A tyrosine stands out among the aliphatic side chains on the C-terminal helix of the target, a pentapeptide repeat-containing protein from Mycobacterium avium.

Target sequence, possibly a single domain: MTAWVDREFERHDFTDEDLVGLSTERVVFTECNFSGANLAESRHRASAFRNCTFRRTSLWHSTFEQCTMLGSVFEQCRLRPVTFDEVDFTLAVLGGNDLRGGAADPALWTTASLAGAHVAEQTLEIYRKVCA

Starting 76-residue minibinder: SPNLRELLRLKRELERIFADFDHPHKDEVMRLVNHLIRYAREHGGRGVGDSIVLLIGIVAELARRARRARRARRHQ

That tyrosine, Y127, and its neighbours T123, I126 and V130 initially lay against binder helices 2 and 3. All structures and outcomes here were computed, with each effect judged by comparing predicted interfaces, and none was measured. Every design was made from the running best and compared with it, and all swaps are in the binder.

The first design combined E6->W, S51->H, L54->N and E61->Q. E6 had no steady contact, S51 hydrogen-bonded to target T123 and nearby backbone, L54 lay against target W109, T123, L124 and Y127, and E61 formed a salt bridge with target R100. Predicted affinity decreased, and the binder could not be placed reliably. A short, polar asparagine may have suited leucine's greasy surroundings poorly, though the other swaps could share the blame.

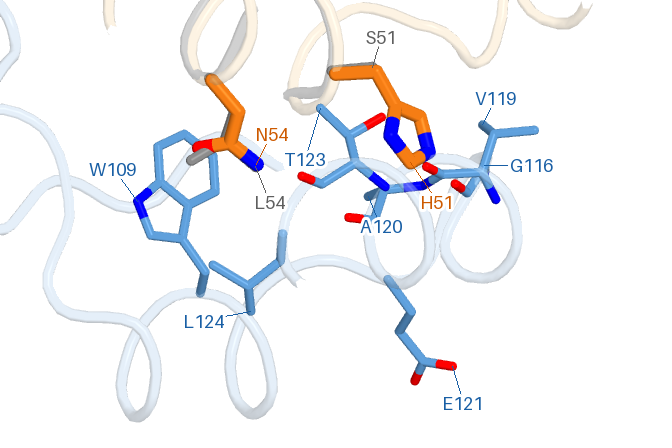
L54->N and S51->H near target W109, T123 and L124, with old side chains gray, new ones orange and target residues blue. These views use one predicted model apiece and draw its polar contacts as dashes; the text counts only contacts that most of the models share.

The next design carried D27->Q, R31->A and R38->Y in helix 2, where none of the old residues had a steady contact, and L54->K at the helix 3 leucine facing target Y127. Predicted affinity increased greatly, making this the running best. The binder shifted, and Q27 hydrogen-bonded to target E31 and N51, A31 nestled against target L70 and L91, and Y38 met target V93. K54 kept target T123, L124 and Y127, probably through its long hydrocarbon stem, but not W109. Helix 2 had gained a hold on the target's repeat loops, a likely source of the gain, although no swap was isolated.

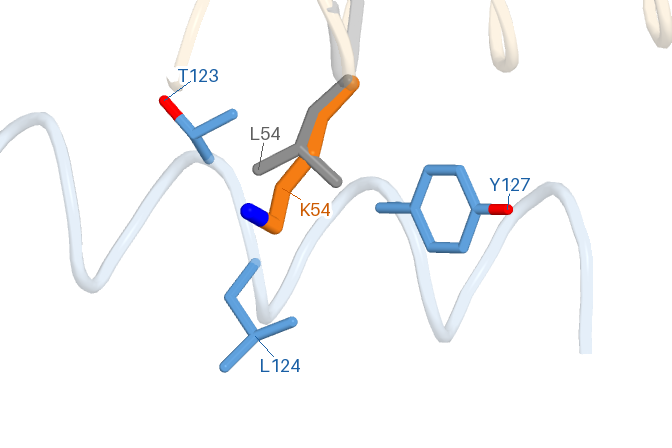
L54->K beside target T123, L124 and Y127.

E28->R, S51->P, I58->L and R65->E followed. On the target, E28 had a salt bridge to K129, S51 a hydrogen bond to T123, I58 contacts with I126, Y127 and V130, and R65 a hydrogen bond to the V130 backbone. Predicted affinity decreased sharply. L58 kept the same partners, but R28 put a positive charge near target K129, and P51 and E65 lost the hydrogen bonds. Those polar changes plausibly added up.

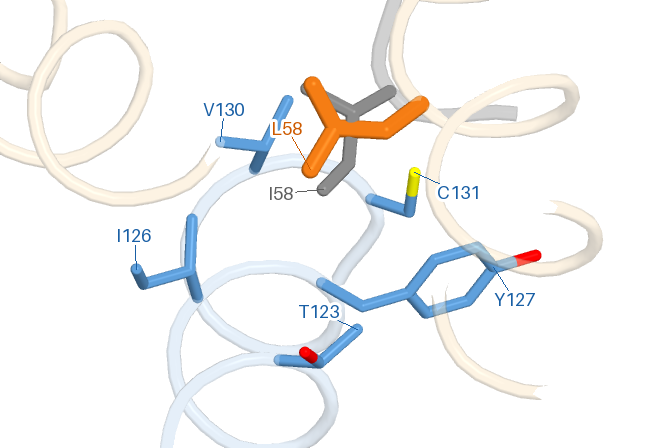
I58->L among target I126, Y127 and V130.

Another design took E28->T, Y38->L, Y39->F and I58->Y. The old residues touched, respectively, target I126 and K129, V93, G116, and the patch around Y127. A large decrease in predicted affinity resulted, with no dependable pose. A tyrosine may have been too bulky for the space isoleucine filled against the target helix.

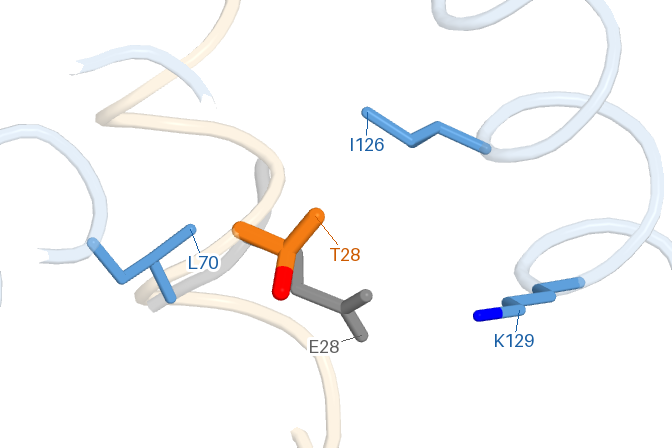
E28->T near target L70, I126 and K129.

H25->Y changed a loop residue resting on target K129, and Y39->K a helix 2 residue resting on target G116. Predicted affinity increased, and the design became the running best. Y25 stayed on K129, perhaps offering the lysine a broader ring, while K39 reached target V119. Binder E28 picked up target L70 and lost its salt bridge, so that charge pair appeared dispensable.

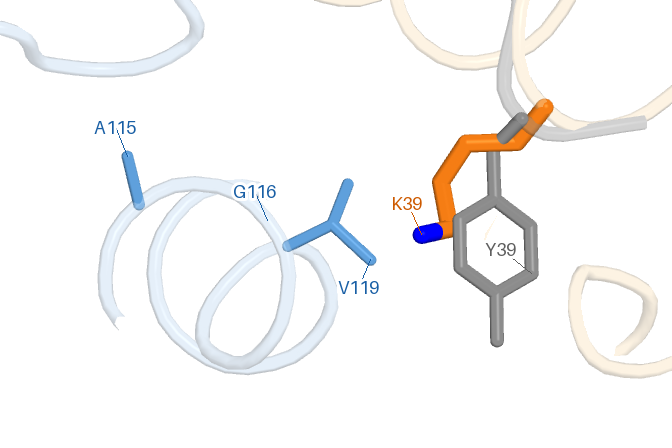
Y39->K near target A115, G116 and V119.

Q27->P, H35->A, Y38->R and K54->M came next. Q27 hydrogen-bonded to target E31 and N51, H35 to the target L91 backbone, Y38 covered target V93, and K54 lay along the target helix. Predicted affinity decreased steeply, and no reliable complex emerged. Proline and alanine cannot make side-chain hydrogen bonds, so helix 2 may have lost much of its grip on the loops.

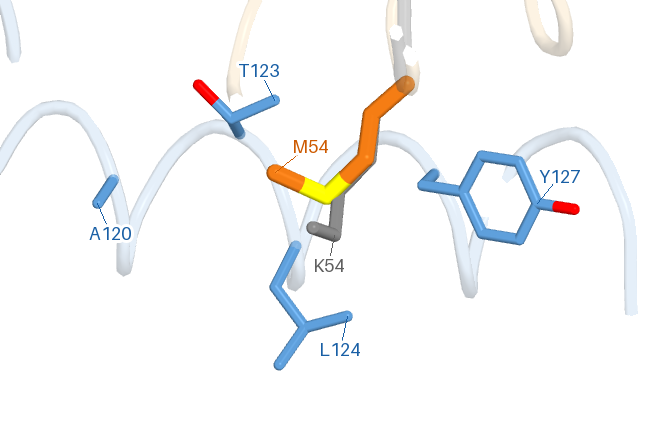
K54->M beside target T123, L124 and Y127.

In the following design, Q27->N shortened the hydrogen-bonding glutamine and M30->Y replaced a residue that only grazed target N51. With them came L32->R, at a leucine touching target L91, T123 and I126, and I58->Q, at the isoleucine on the target helix. The decrease in predicted affinity was large, and the placement uncertain. Putting charged and polar groups into two hydrophobic contacts was a likely cause.

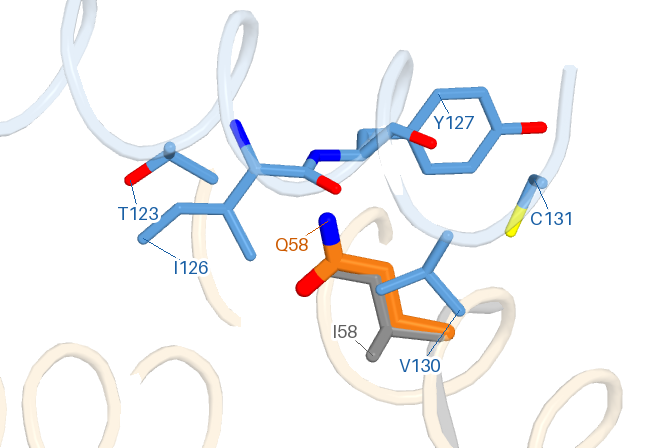
I58->Q among target I126, Y127 and V130.

Q27->D, Y38->R, K39->Y and K54->L restored starting residues at positions touching, in turn, target E31 and N51, V93, V119, and Y127. Predicted affinity decreased heavily, leaving no trustworthy pose. Aspartate is shorter than glutamine and could repel target E31. The retained A31 and Y25 were evidently not enough to hold the modelled arrangement.

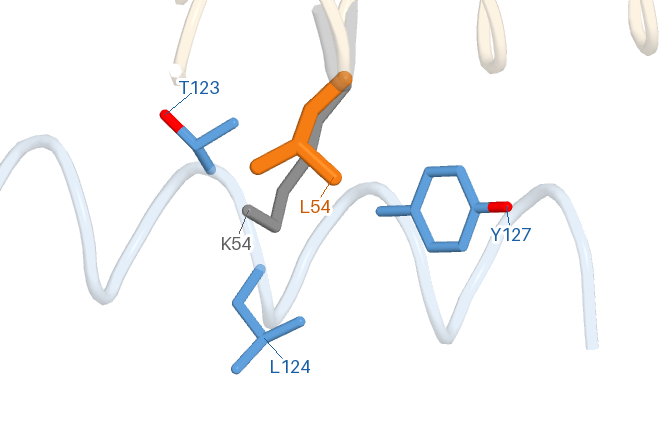
K54->L beside target T123, L124 and Y127.

The next swaps were M30->L, H35->M, S51->E and I56->R. M30 brushed target N51, H35 touched target L91 and V119 and bonded to the L91 backbone, S51 bonded to target T123, and I56 had no steady partner. Predicted affinity increased, and these swaps were carried into the running best. M35 lay against L91 and V119, and E51 against target A120 and T123, while L30 and R56 made little or no contact. Both hydrogen bonds were gone, suggesting that close packing could stand in for them.

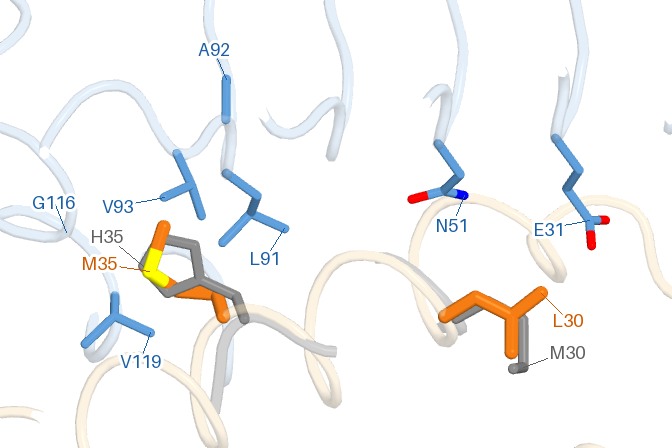
H35->M and M30->L near target E31, N51, L91 and V119.

Q27->M, L32->F, M35->Q and R65->I were then tried together. Q27 bonded to target E31 and N51, L32 and M35 shared target L91, and R65 bonded to the target V130 backbone. Predicted affinity decreased markedly, without a well-defined complex. The design removed polar groups that had partners and added one at a greasy contact, either of which could have hurt.

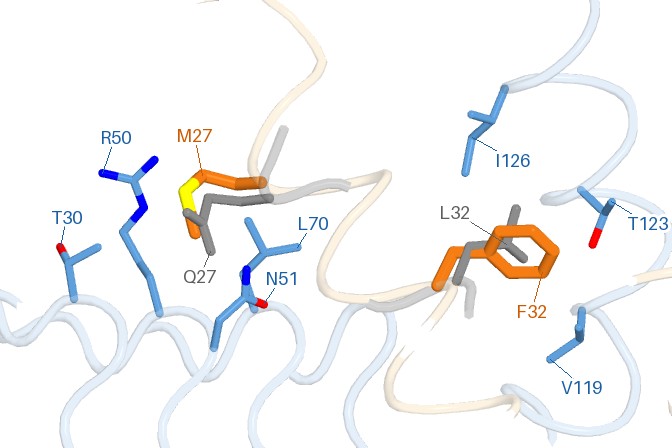
Q27->M and L32->F near target T30, N51, T123 and I126.

H23->P altered a loop residue just brushing target V130, and Y38->F the ring on target V93. Predicted affinity was essentially unchanged, and the running best stood. P23 made no steady contact, F38 stayed on V93, and binder Y25 gained target V130. The tyrosine's hydroxyl therefore seemed to add little.

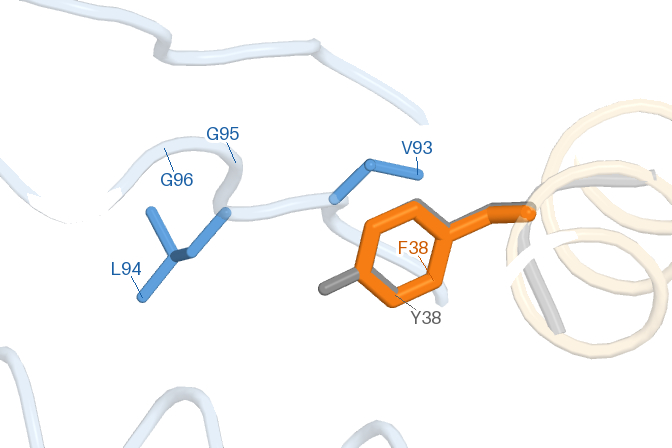
Y38->F beside target V93, G95 and G96.

E28->A and M35->V trimmed residues touching target L70 and I126, and target L91 and V119, respectively. Predicted affinity decreased. A28 kept only I126 and V35 only L91. Each longer side chain had spanned a repeat loop and the target's helical region, and the shorter ones apparently could not reach both.

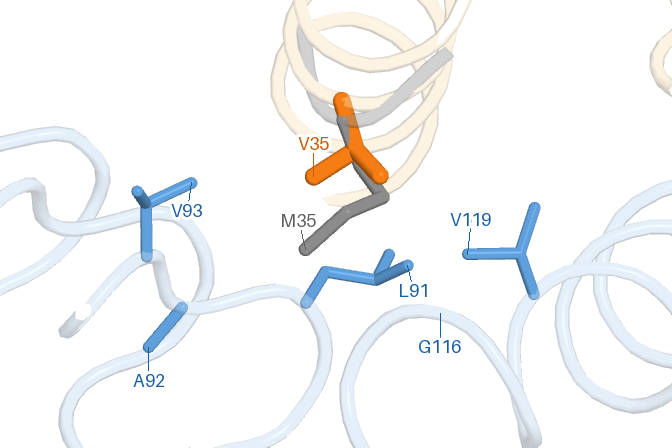
M35->V near target L91 and V119.

A31->I enlarged the alanine against target L70 and L91, while E51->Q neutralized the glutamate on target A120 and T123. Predicted affinity decreased substantially, and the binder found no settled position. Since glutamine preserves glutamate's size, crowding by isoleucine was the likelier explanation, though the lost charge could also have mattered.

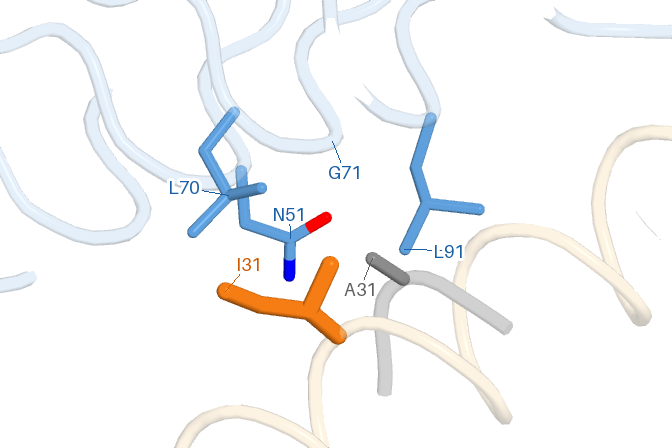
A31->I near target L70, G71 and L91.

A31->H and E51->P changed the same residues, one facing the two target leucines and the other target A120 and T123. Again predicted affinity decreased greatly, with no credible pose. The histidine ring may not have fitted, and proline may have disturbed helix 3.

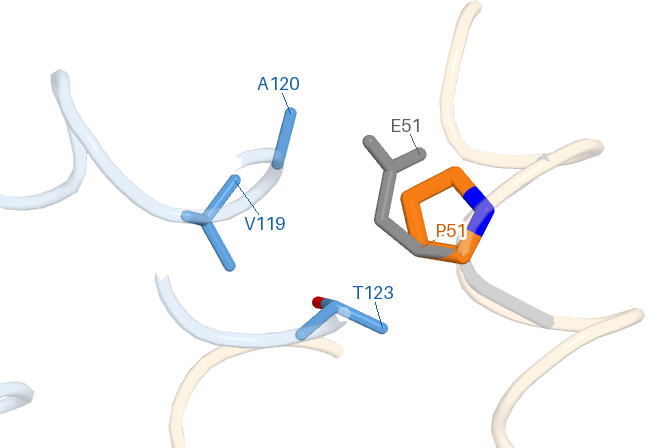
E51->P near target V119, A120 and T123.

Y25->P replaced the ring on target K129, and A31->Q the methyl group on target L70 and L91. This brought a steep decrease in predicted affinity and an unresolved placement. Binder E51 was untouched this time, adding weight to the idea that position 31 had little room, although the loop proline was a possible cause too.

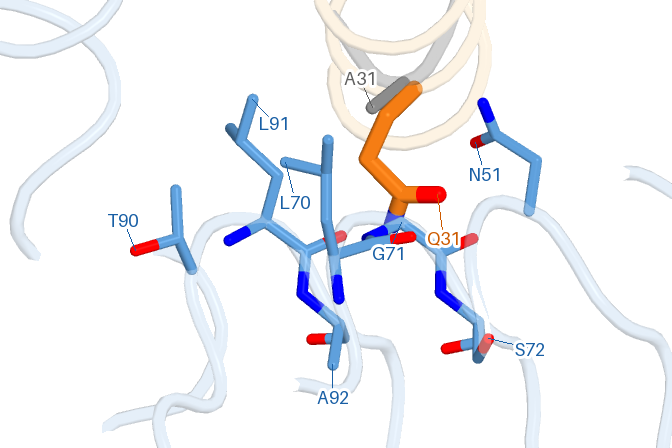
A31->Q near target N51, L70 and L91.

A31->V, L32->M, E51->D and E61->P formed the next design. A31 and L32 shared target L91, E51 lay on target A120 and T123, and E61 touched target V130 and C131. Predicted affinity decreased sharply, and the complex could not be modelled with any certainty. A proline within helix 3 could have kinked it, so the result said little about the milder swaps.

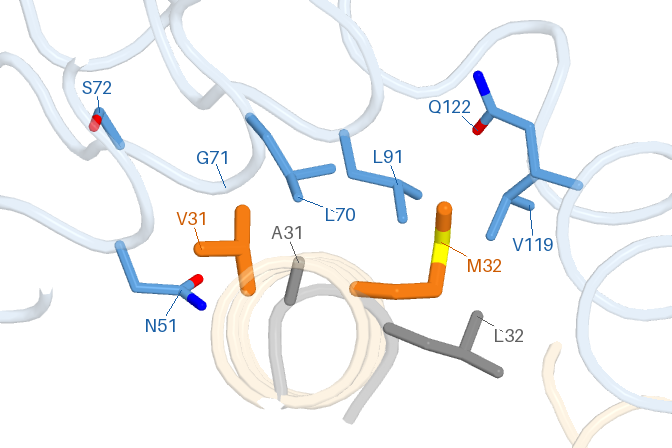
L32->M and A31->V near target L70, L91 and V119.

Y25->H, Q27->P, E51->S and K54->I came next, at residues touching, in order, target K129, E31 and N51, A120 and T123, and Y127 and its neighbours. The predicted affinity showed a large decrease. H25 and I54 kept their partners, and S51 hydrogen-bonded to target T123. P27, however, kept only the backbone bond to target N51, and binder L32 and E61 lost target L91 and V130 respectively. Losing the glutamine's side-chain bonds may have loosened the whole interface.

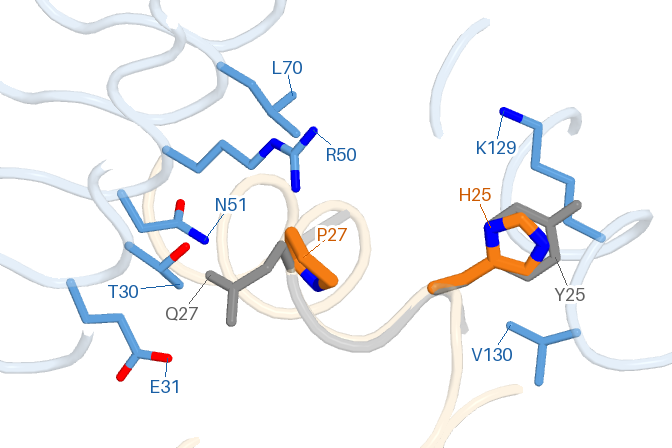
Q27->P and Y25->H near target T30, E31, N51 and K129.

A31->N put an amide where alanine met target L70 and L91, and E51->K reversed the charge beside target A120 and T123. Predicted affinity decreased strongly, with no reliable pose. Asparagine is both larger and more polar than alanine, probably a poor match for the leucines, but its effect could not be separated from the lysine's.

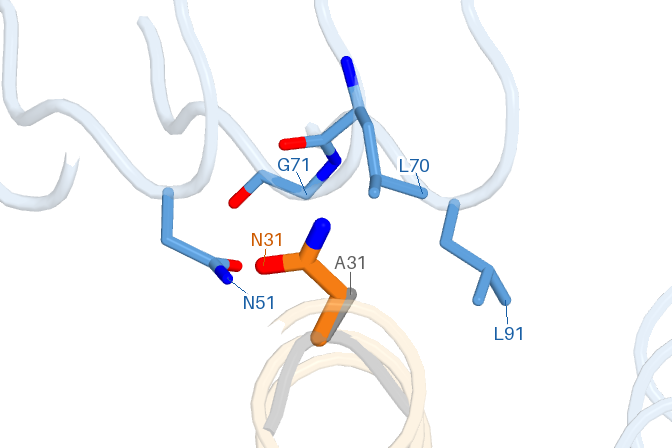
A31->N near target L70, G71 and L91.

L32->Q changed the leucine touching target L91, T123 and I126, and E61->D shortened the glutamate on target V130 and C131. A large decrease in predicted affinity followed, and the binder's position was left in doubt. Burying an amide at that hydrophobic junction was probably costly, and aspartate is also a weaker helix former than glutamate.

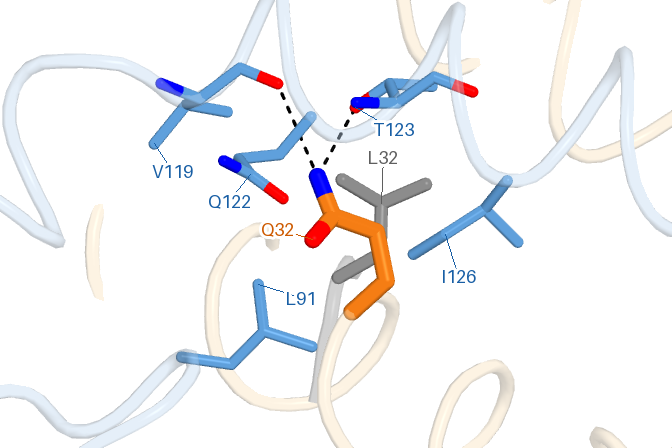
L32->Q near target L91, T123 and I126.

The best design overall was the one that added M30->L, H35->M, S51->E and I56->R to the earlier D27->Q, R31->A, R38->Y, L54->K, H25->Y and Y39->K. Its interface was confidently modelled, and its predicted affinity was far above that of the start.

Final sequence: SPNLRELLRLKRELERIFADFDHPYKQEVLALVNMLIYKAREHGGRGVGDEIVKLRGIVAELARRARRARRARRHQ

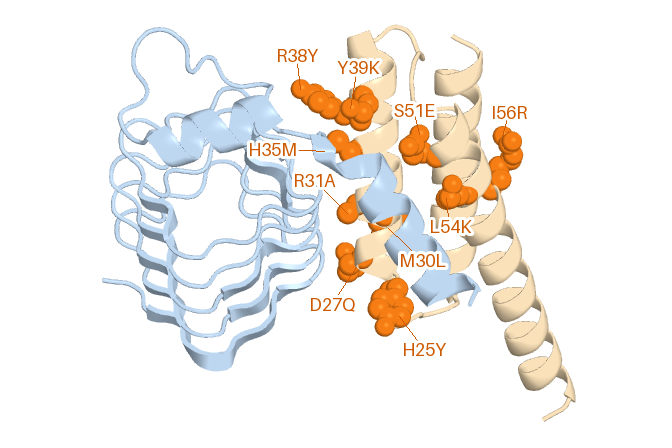
The whole final complex, with the target pale blue, the binder pale orange and side chains that differ from the start as orange spheres.

The predictions favored a binder that held both the target's repeat loops and its C-terminal helix, though swaps always came in groups and each preference is an inference. On helix 2, they favored glutamine at 27 to hydrogen-bond with target E31 and N51, a small alanine at 31 against target L70 and L91, and leucine at 32 between target L91 and I126. Long side chains suited 28 and 35, an aromatic ring at 38 covered target V93, and lysine at 39 reached target V119 and the G116 backbone. In the preceding loop, tyrosine at 25 rested on target K129.

On helix 3, the favored design laid the stems of E51 and K54 along target A120, T123, L124 and Y127, set aliphatic I58 and L62 against target V130, and bonded R65 to that valine's backbone. The predictions disfavored designs with anything larger than alanine at 31, polar groups at 32 or 58, shortened side chains at 28 and 35, loss of the glutamine at 27, or prolines in the contacting helices.